Side-chain replacements in a minibinder against a Fur family regulator

The target is a Fur family transcriptional regulator from Bacteroidales.

Target sequence: MDMDAYLDILKQREIRPTAIRLLILKAMMRFERAFSLLDLENELDTVDKSTASRTINLFLDHHLIHCIDDGSGSLKYSVCGNDCNCSVSELHAHFYCLK

Starting binder sequence: NSSSEDAAEYEKLKEMLFALKALADELKKNFGKDFDKYFKKIEKQIDKIEKFVKKTKDAKELRKQIDKLMDLFDKALDKR

The two are predicted to dock like this:
Amino acid sequence: MDMDAYLDILKQREIRPTAIRLLILKAMMRFERAFSLLDLENELDTVDKSTASRTINLFLDHHLIHCIDDGSGSLKYSVCGNDCNCSVSELHAHFYCLK
Amino acid sequence: NSSSEDAAEYEKLKEMLFALKALADELKKNFGKDFDKYFKKIEKQIDKIEKFVKKTKDAKELRKQIDKLMDLFDKALDKR
Repeated sequence: MDMDAYLDILKQREIRPTAIRLLILKAMMRFERAFSLLDLENELDTVDKSTASRTINLFLDHHLIHCIDDGSGSLKYSVCGNDCNCSVSELHAHFYCLK
Repeated sequence: NSSSEDAAEYEKLKEMLFALKALADELKKNFGKDFDKYFKKIEKQIDKIEKFVKKTKDAKELRKQIDKLMDLFDKALDKR
């Protein structure tokens, strides 16, 4: 996936593109599966924890990613598909990731 | 120490420079002629930082120069 595709993804979710947001999204897309904040920090070593956390919250608020509780004791995230009405499976996971 | 923490910060900032340079290369393919002035400023700032990194290991100044680079990216993206 090239950087134009990442720009389109951000714009479709009404997120203003910035260099940091593009780098973080690119790192998230390398997982294609559930990842933790620590996984993201290890993949993109250059971004501090507070910036990563704030960007995760922004992406959650705009439905670019969703939160999963897989029972591991850590909050996990995954990049959403192209719909805003998560599958039944995703809805169940979403309920476990309340605050 | 302070010197050890500065060395670790410096190396992280060099990795950030590498990531931003890769970002510039990927964006260059899609920049139209109307945005050439912003891209030229990005390339010039990258060159400046690379020369700086060869000469000294000043983490505070490197952070300042990297912040300038990120501002240039953000301005270019805002115009696209």

Every structure and outcome here reflects how a prediction model sees the interface, and none is measured.

The first candidate makes the replacement L23V in binder helix 1 and scores below the starting design, which remains the incumbent. Binder Leu23 lies against target Met3, Ala19 and Leu22, whereas valine reaches only Met3. Binder Ala19 also loses target Leu23, although binder Glu26 gains a hydrogen bond to the Met3 backbone. Valine is probably too short for this hydrophobic patch.

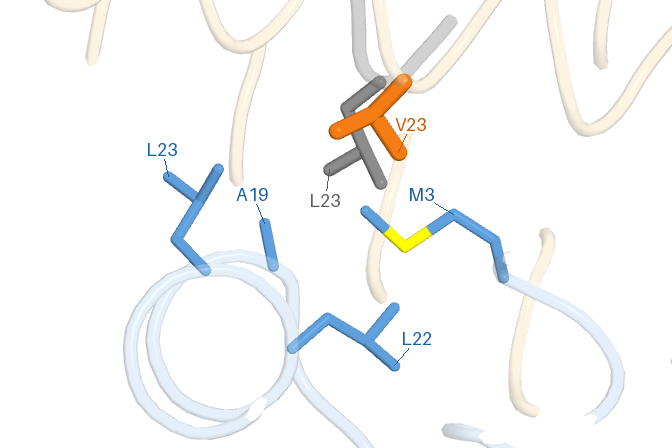
L23V, with the old side chain in gray, the new one in orange, and target Met3, Ala19, Leu22 and Leu23 in blue. These views use one predicted model apiece and draw its polar contacts as dashes; a bond that most other predictions lack is treated as absent in the text.

M16L, R63K and L77I together are predicted to be beneficial, and all are carried forward. Leu16 keeps methionine's contact with target Thr46, and position 63 has no steady partner before or after. In helix 3, Ile77 holds target Pro17 and Thr18 but gives up Leu7 and Leu22. Binder Leu23 and Met70 also lose target Leu22 and Ile20, respectively, so the contacts do not explain the gain.

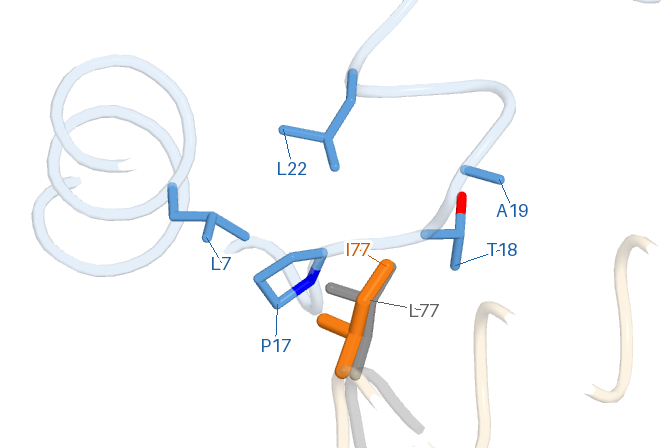
L77I beside target Leu7, Pro17, Thr18 and Leu22.

With L13G and R80Q, the candidate scores level with the incumbent and is not kept. Neither residue at binder position 13 steadily engages the target. At the C-terminus, Arg80's salt bridge to target Asp4 gives way to a glancing contact with Lys11, at no evident net cost.

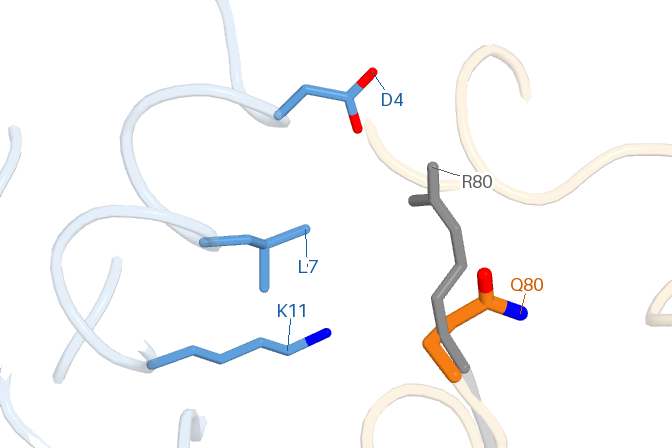
R80Q near target Asp4, Leu7 and Lys11.

The pair E15F and N30R scores far below the incumbent. Phenylalanine removes a negative charge near target Asp45 but only grazes that residue and Thr46. Arg30 keeps the contact with target Asp4 and adds a salt bridge, while binder Arg80 loses its own. The arginines may compete for one carboxylate, and the ring may be poorly buried, but the effects cannot be separated.

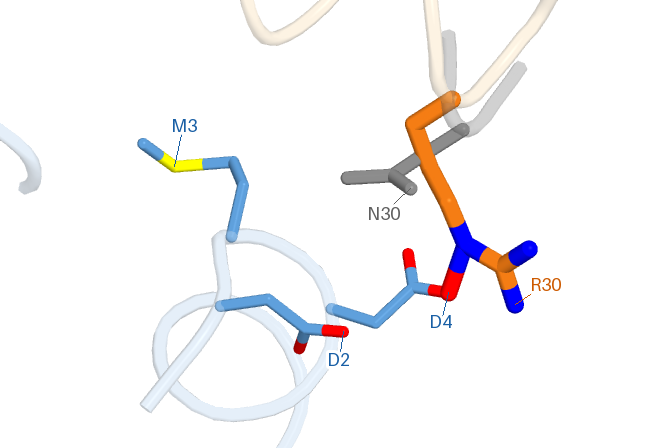
N30R with target Asp2, Met3 and Asp4.

Combining L20K, E26W and F31L is predicted to be strongly deleterious. The binder cannot be placed reliably, so only the old contacts offer clues. In the incumbent, Leu20 brushes target Ala19 and Leu23, Glu26 rests on target Met3 and pairs with Lys26, and Phe31 meets target Leu7. Putting a charge beside nonpolar residues and removing a salt bridge are both plausible causes.

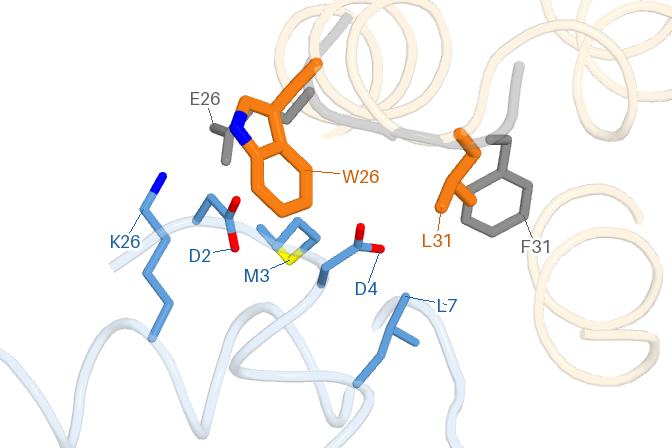
E26W and F31L, laid onto the earlier design's pose, near target Met3, Leu7 and Lys26.

A candidate bearing L16I, F31L and I77T scores far below the incumbent, again without a dependable pose. The original side chains touch target Thr46, Leu7, and Pro17 with Thr18, respectively. Threonine offers less nonpolar surface than isoleucine, and F31L recurs from the previous candidate, but neither is tested alone.

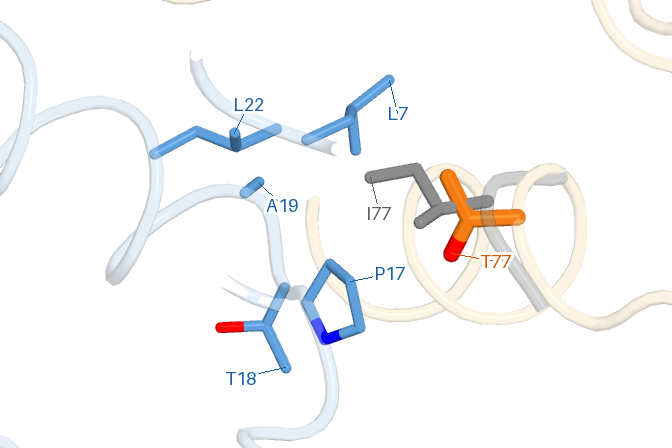
I77T, superimposed on the earlier design's pose, with target Pro17, Thr18 and their neighbors.

K12Y, L20F and F31S are jointly predicted to be very deleterious. Phe20 sits more fully against target Ala19 and Leu23 than leucine does, but Tyr12 drops lysine's contacts with target Asp45 and Thr46, and Ser31 lets go of Leu7. The binder shifts, its Ala19 leaving target Leu23 and its Asp74 no longer resting on Thr18. One local gain apparently cannot offset such widespread losses.

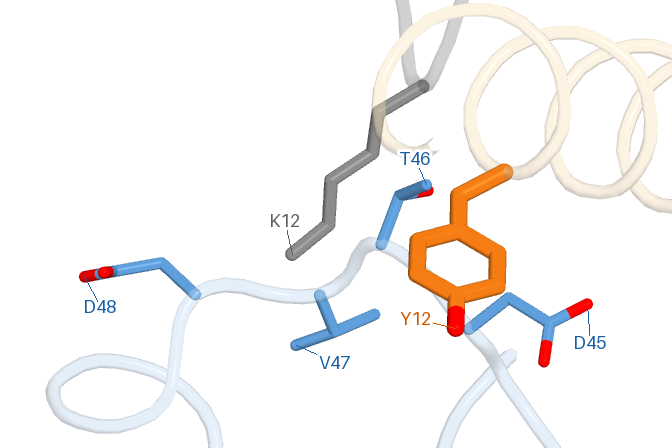
K12Y alongside target Asp45, Thr46, Val47 and Asp48.

Next come L20I, L23Y and E26L, which score far below the incumbent. No trustworthy arrangement of the chains emerges. Tyrosine may be too bulky for leucine's place against target Met3 and Ala19, and Leu26 cannot pair with target Lys26. The part played by position 20, previously in marginal contact, is unclear.

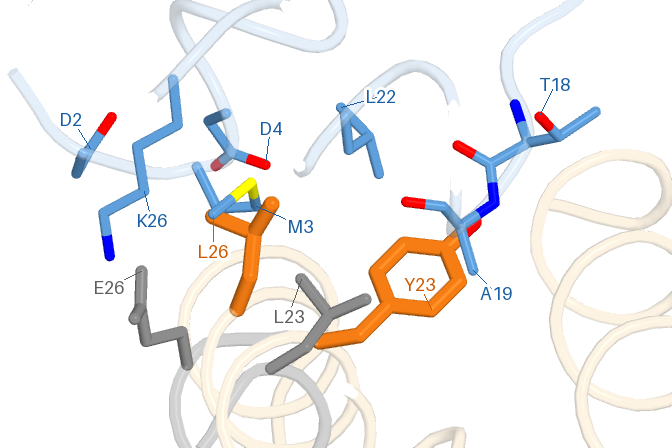
L23Y and E26L, laid onto the earlier design's pose, with target Met3, Ala19, Leu22 and Lys26.

The set E15Y, L27M and F31M is predicted to be deleterious. Tyr15 lies against target Asp45 without glutamate's like charge, and Met31 retains target Leu7, but Met27 only skims target Met3, where leucine makes proper contact. That loosening may outweigh the new contacts of binder Met70 with target Ile20 and binder Arg80 with Leu7.

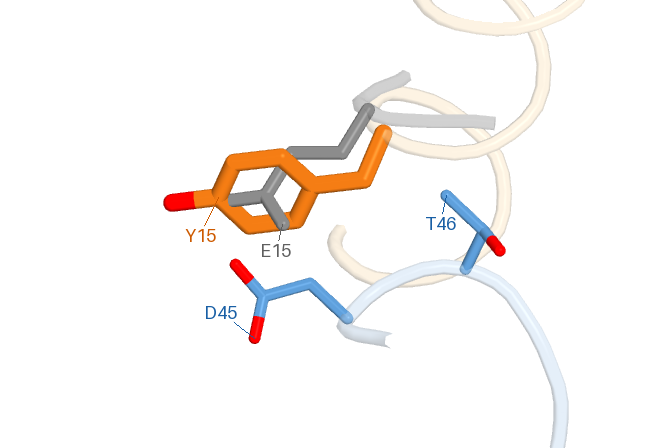
E15Y next to target Asp45 and Thr46.

Introducing L20D, F73M and D78Y gives a candidate that scores far below the incumbent. Asp20 and Met73 lose touch with target Ala19, and Tyr78 trades a salt bridge to target Arg16 for contact with Pro17. The pose moves: binder Leu16 and Ala19 lose their partners, and binder Glu26 approaches the like-charged target Asp45. Both the new charge near a nonpolar surface and the lost ion pair could contribute.

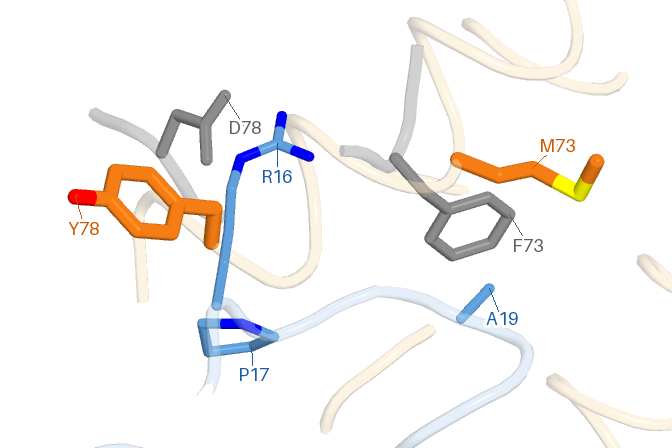
D78Y and F73M with target Arg16, Pro17 and Ala19.

On its own, D74N scores above the incumbent and is carried forward. Like aspartate, asparagine sits against target Thr18 and hydrogen bonds to the Ala19 backbone. A neutral amide may be cheaper to bury here than a carboxylate. Elsewhere, binder Asn30 picks up target Asp2, and binder Glu15 is no longer close to target Asp45.

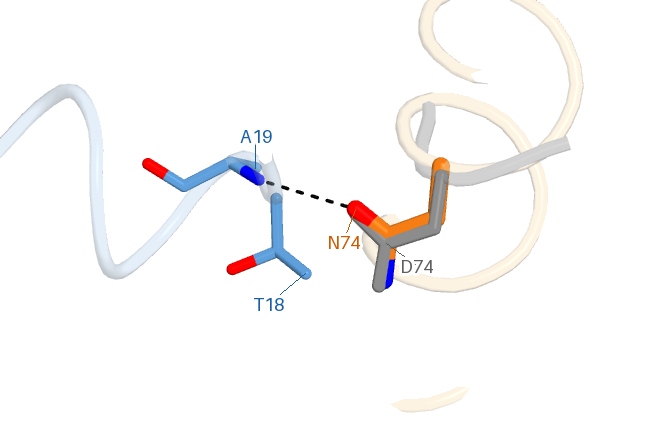
D74N beside target Thr18 and Ala19.

L23A with E26I is predicted to be strongly deleterious, and the binder's placement becomes uncertain. Alanine is unlikely to span target Met3, Ala19 and Leu23 as the incumbent's leucine does, and isoleucine cannot reproduce Glu26's salt bridge to target Lys26. Either loss could matter.

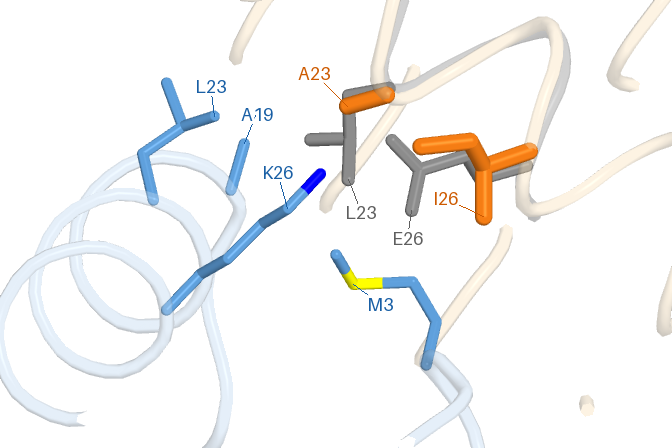
L23A and E26I, superimposed on the earlier design's pose, with target Met3, Ala19, Leu23 and Lys26.

The replacements E15R and A19Q score above the incumbent, and both are kept. Glu15 touches target Thr46, whereas Arg15 forms a salt bridge with Asp45. Binder position 19, previously an alanine against target Leu23, now reaches Thr46 and hydrogen bonds to it, and binder Lys12 also gains contact with Thr46. Both replacements seem to complement this polar, acidic loop, though neither can take sole credit.

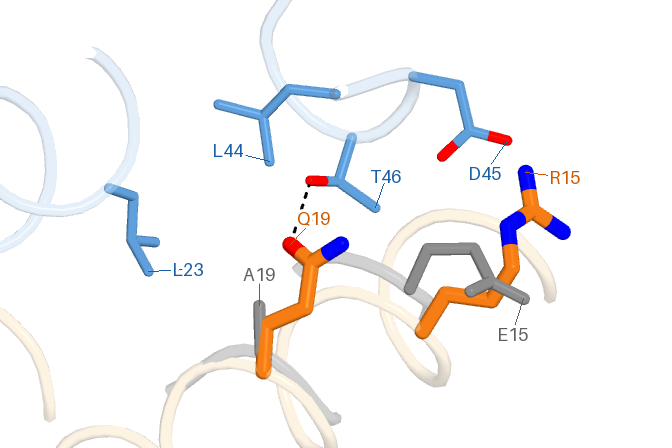
A19Q and E15R with target Leu23, Leu44, Asp45 and Thr46.

Taken together, N30L, Y38N and A76L are predicted to be neutral, and the incumbent stands. Leu30 lies against target Asp4 as asparagine does, while positions 38 in helix 2 and 76 in helix 3 have no lasting target contact in either form.

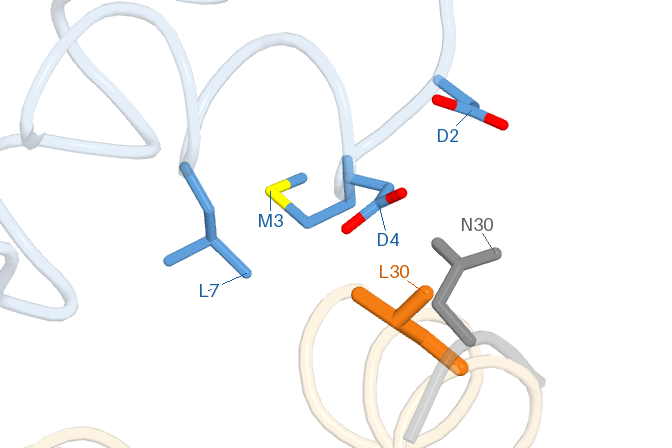
N30L near target Asp2, Met3, Asp4 and Leu7.

R80N alone scores below the incumbent. The salt bridge to target Asp4 disappears, leaving a faint contact with Lys11. Losing that pair may be the cost, although the earlier candidate with R80Q tolerates it, so its value may depend on the surrounding sequence.

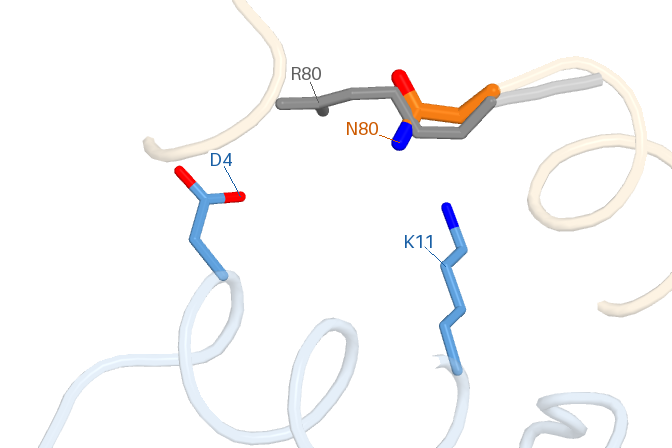
R80N with target Asp4 and Lys11.

At the same position, R80E is predicted to be deleterious. Glutamate likewise gives up target Asp4 and only grazes Lys11, forming no substitute salt bridge despite their opposite charges.

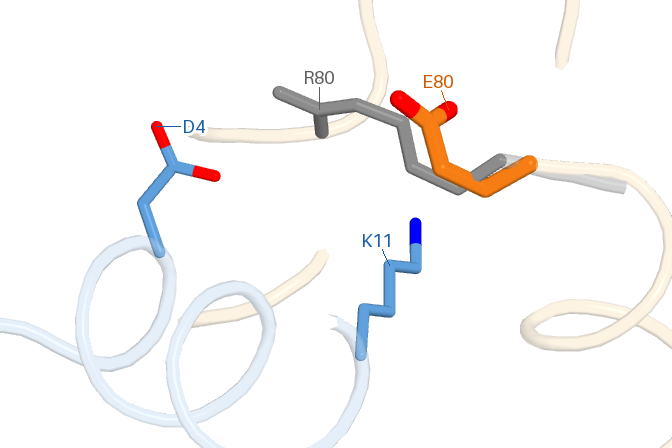
R80E with target Asp4 and Lys11.

A candidate with N30L, I66L and F73I scores above the incumbent and replaces it. Leu30 keeps target Asp4, position 66 still has no steady partner, and Ile73 takes over phenylalanine's contact with target Ala19. Binder Leu23 regains target Leu22. Since N30L also appears in a neutral candidate, repacking around helix 3 is a reasonable guess, but no replacement is isolated.

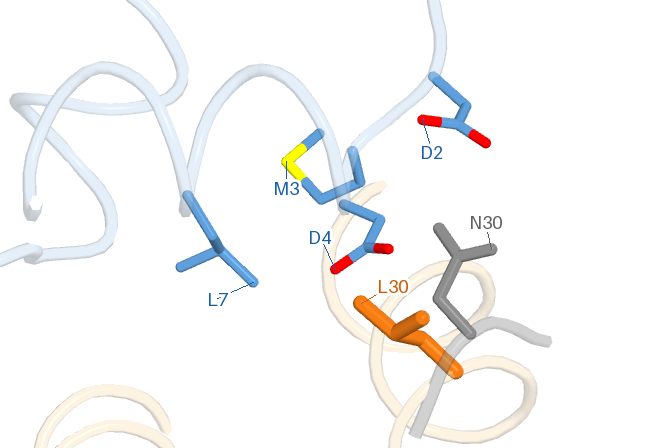
N30L alongside target Asp2, Met3, Asp4 and Leu7.

This last candidate is the best overall, scoring far above the start with a confidently predicted interface. It carries E15R, M16L, A19Q, N30L, R63K, I66L, F73I, D74N and L77I.

Final binder sequence: NSSSEDAAEYEKLKRLLFQLKALADELKKLFGKDFDKYFKKIEKQIDKIEKFVKKTKDAKELKKQLDKLMDLINKAIDKR

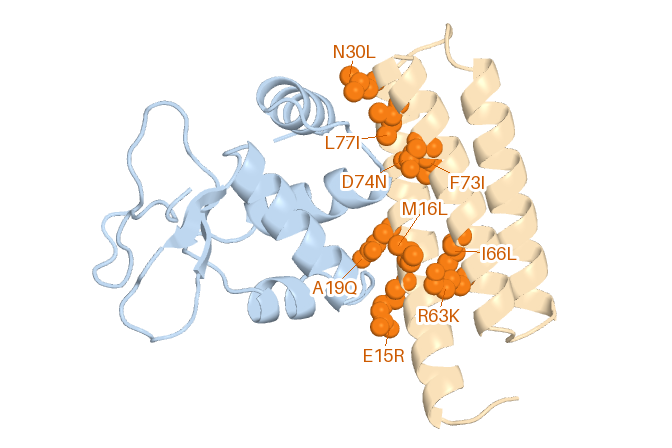
The final complex, with the target in pale blue, the binder in pale orange, and side chains that differ from the start as orange spheres.

The predictions favor a binder that covers the target's nonpolar patch with helices 1 and 3. In helix 1, that means Leu23 against target Met3, Ala19 and Leu22, supported by Leu27 on Met3, Phe31 on Leu7 and Leu16 on Thr46. In helix 3, medium-sized hydrophobic side chains serve: Met70 on target Ile20, Ile73 on Ala19, and Ile77 on Pro17 and Thr18.

Around that center, they favor complementary charges, with binder Arg15, Glu26 and Asp78 facing target Asp45, Lys26 and Arg16, and neutral amides at binder positions 19 and 74 to hydrogen bond with target Thr46 and the Ala19 backbone. Arginine is preferred to asparagine or glutamate at binder position 80, although its salt bridge is not among the final model's main contacts.

The predictions disfavor shortening binder Leu23. With less certainty, because the evidence comes from combined replacements, they also disfavor a bulky ring there, a charge at binder position 20, an aromatic residue at 15, and giving up Glu26, Phe31 or Asp78.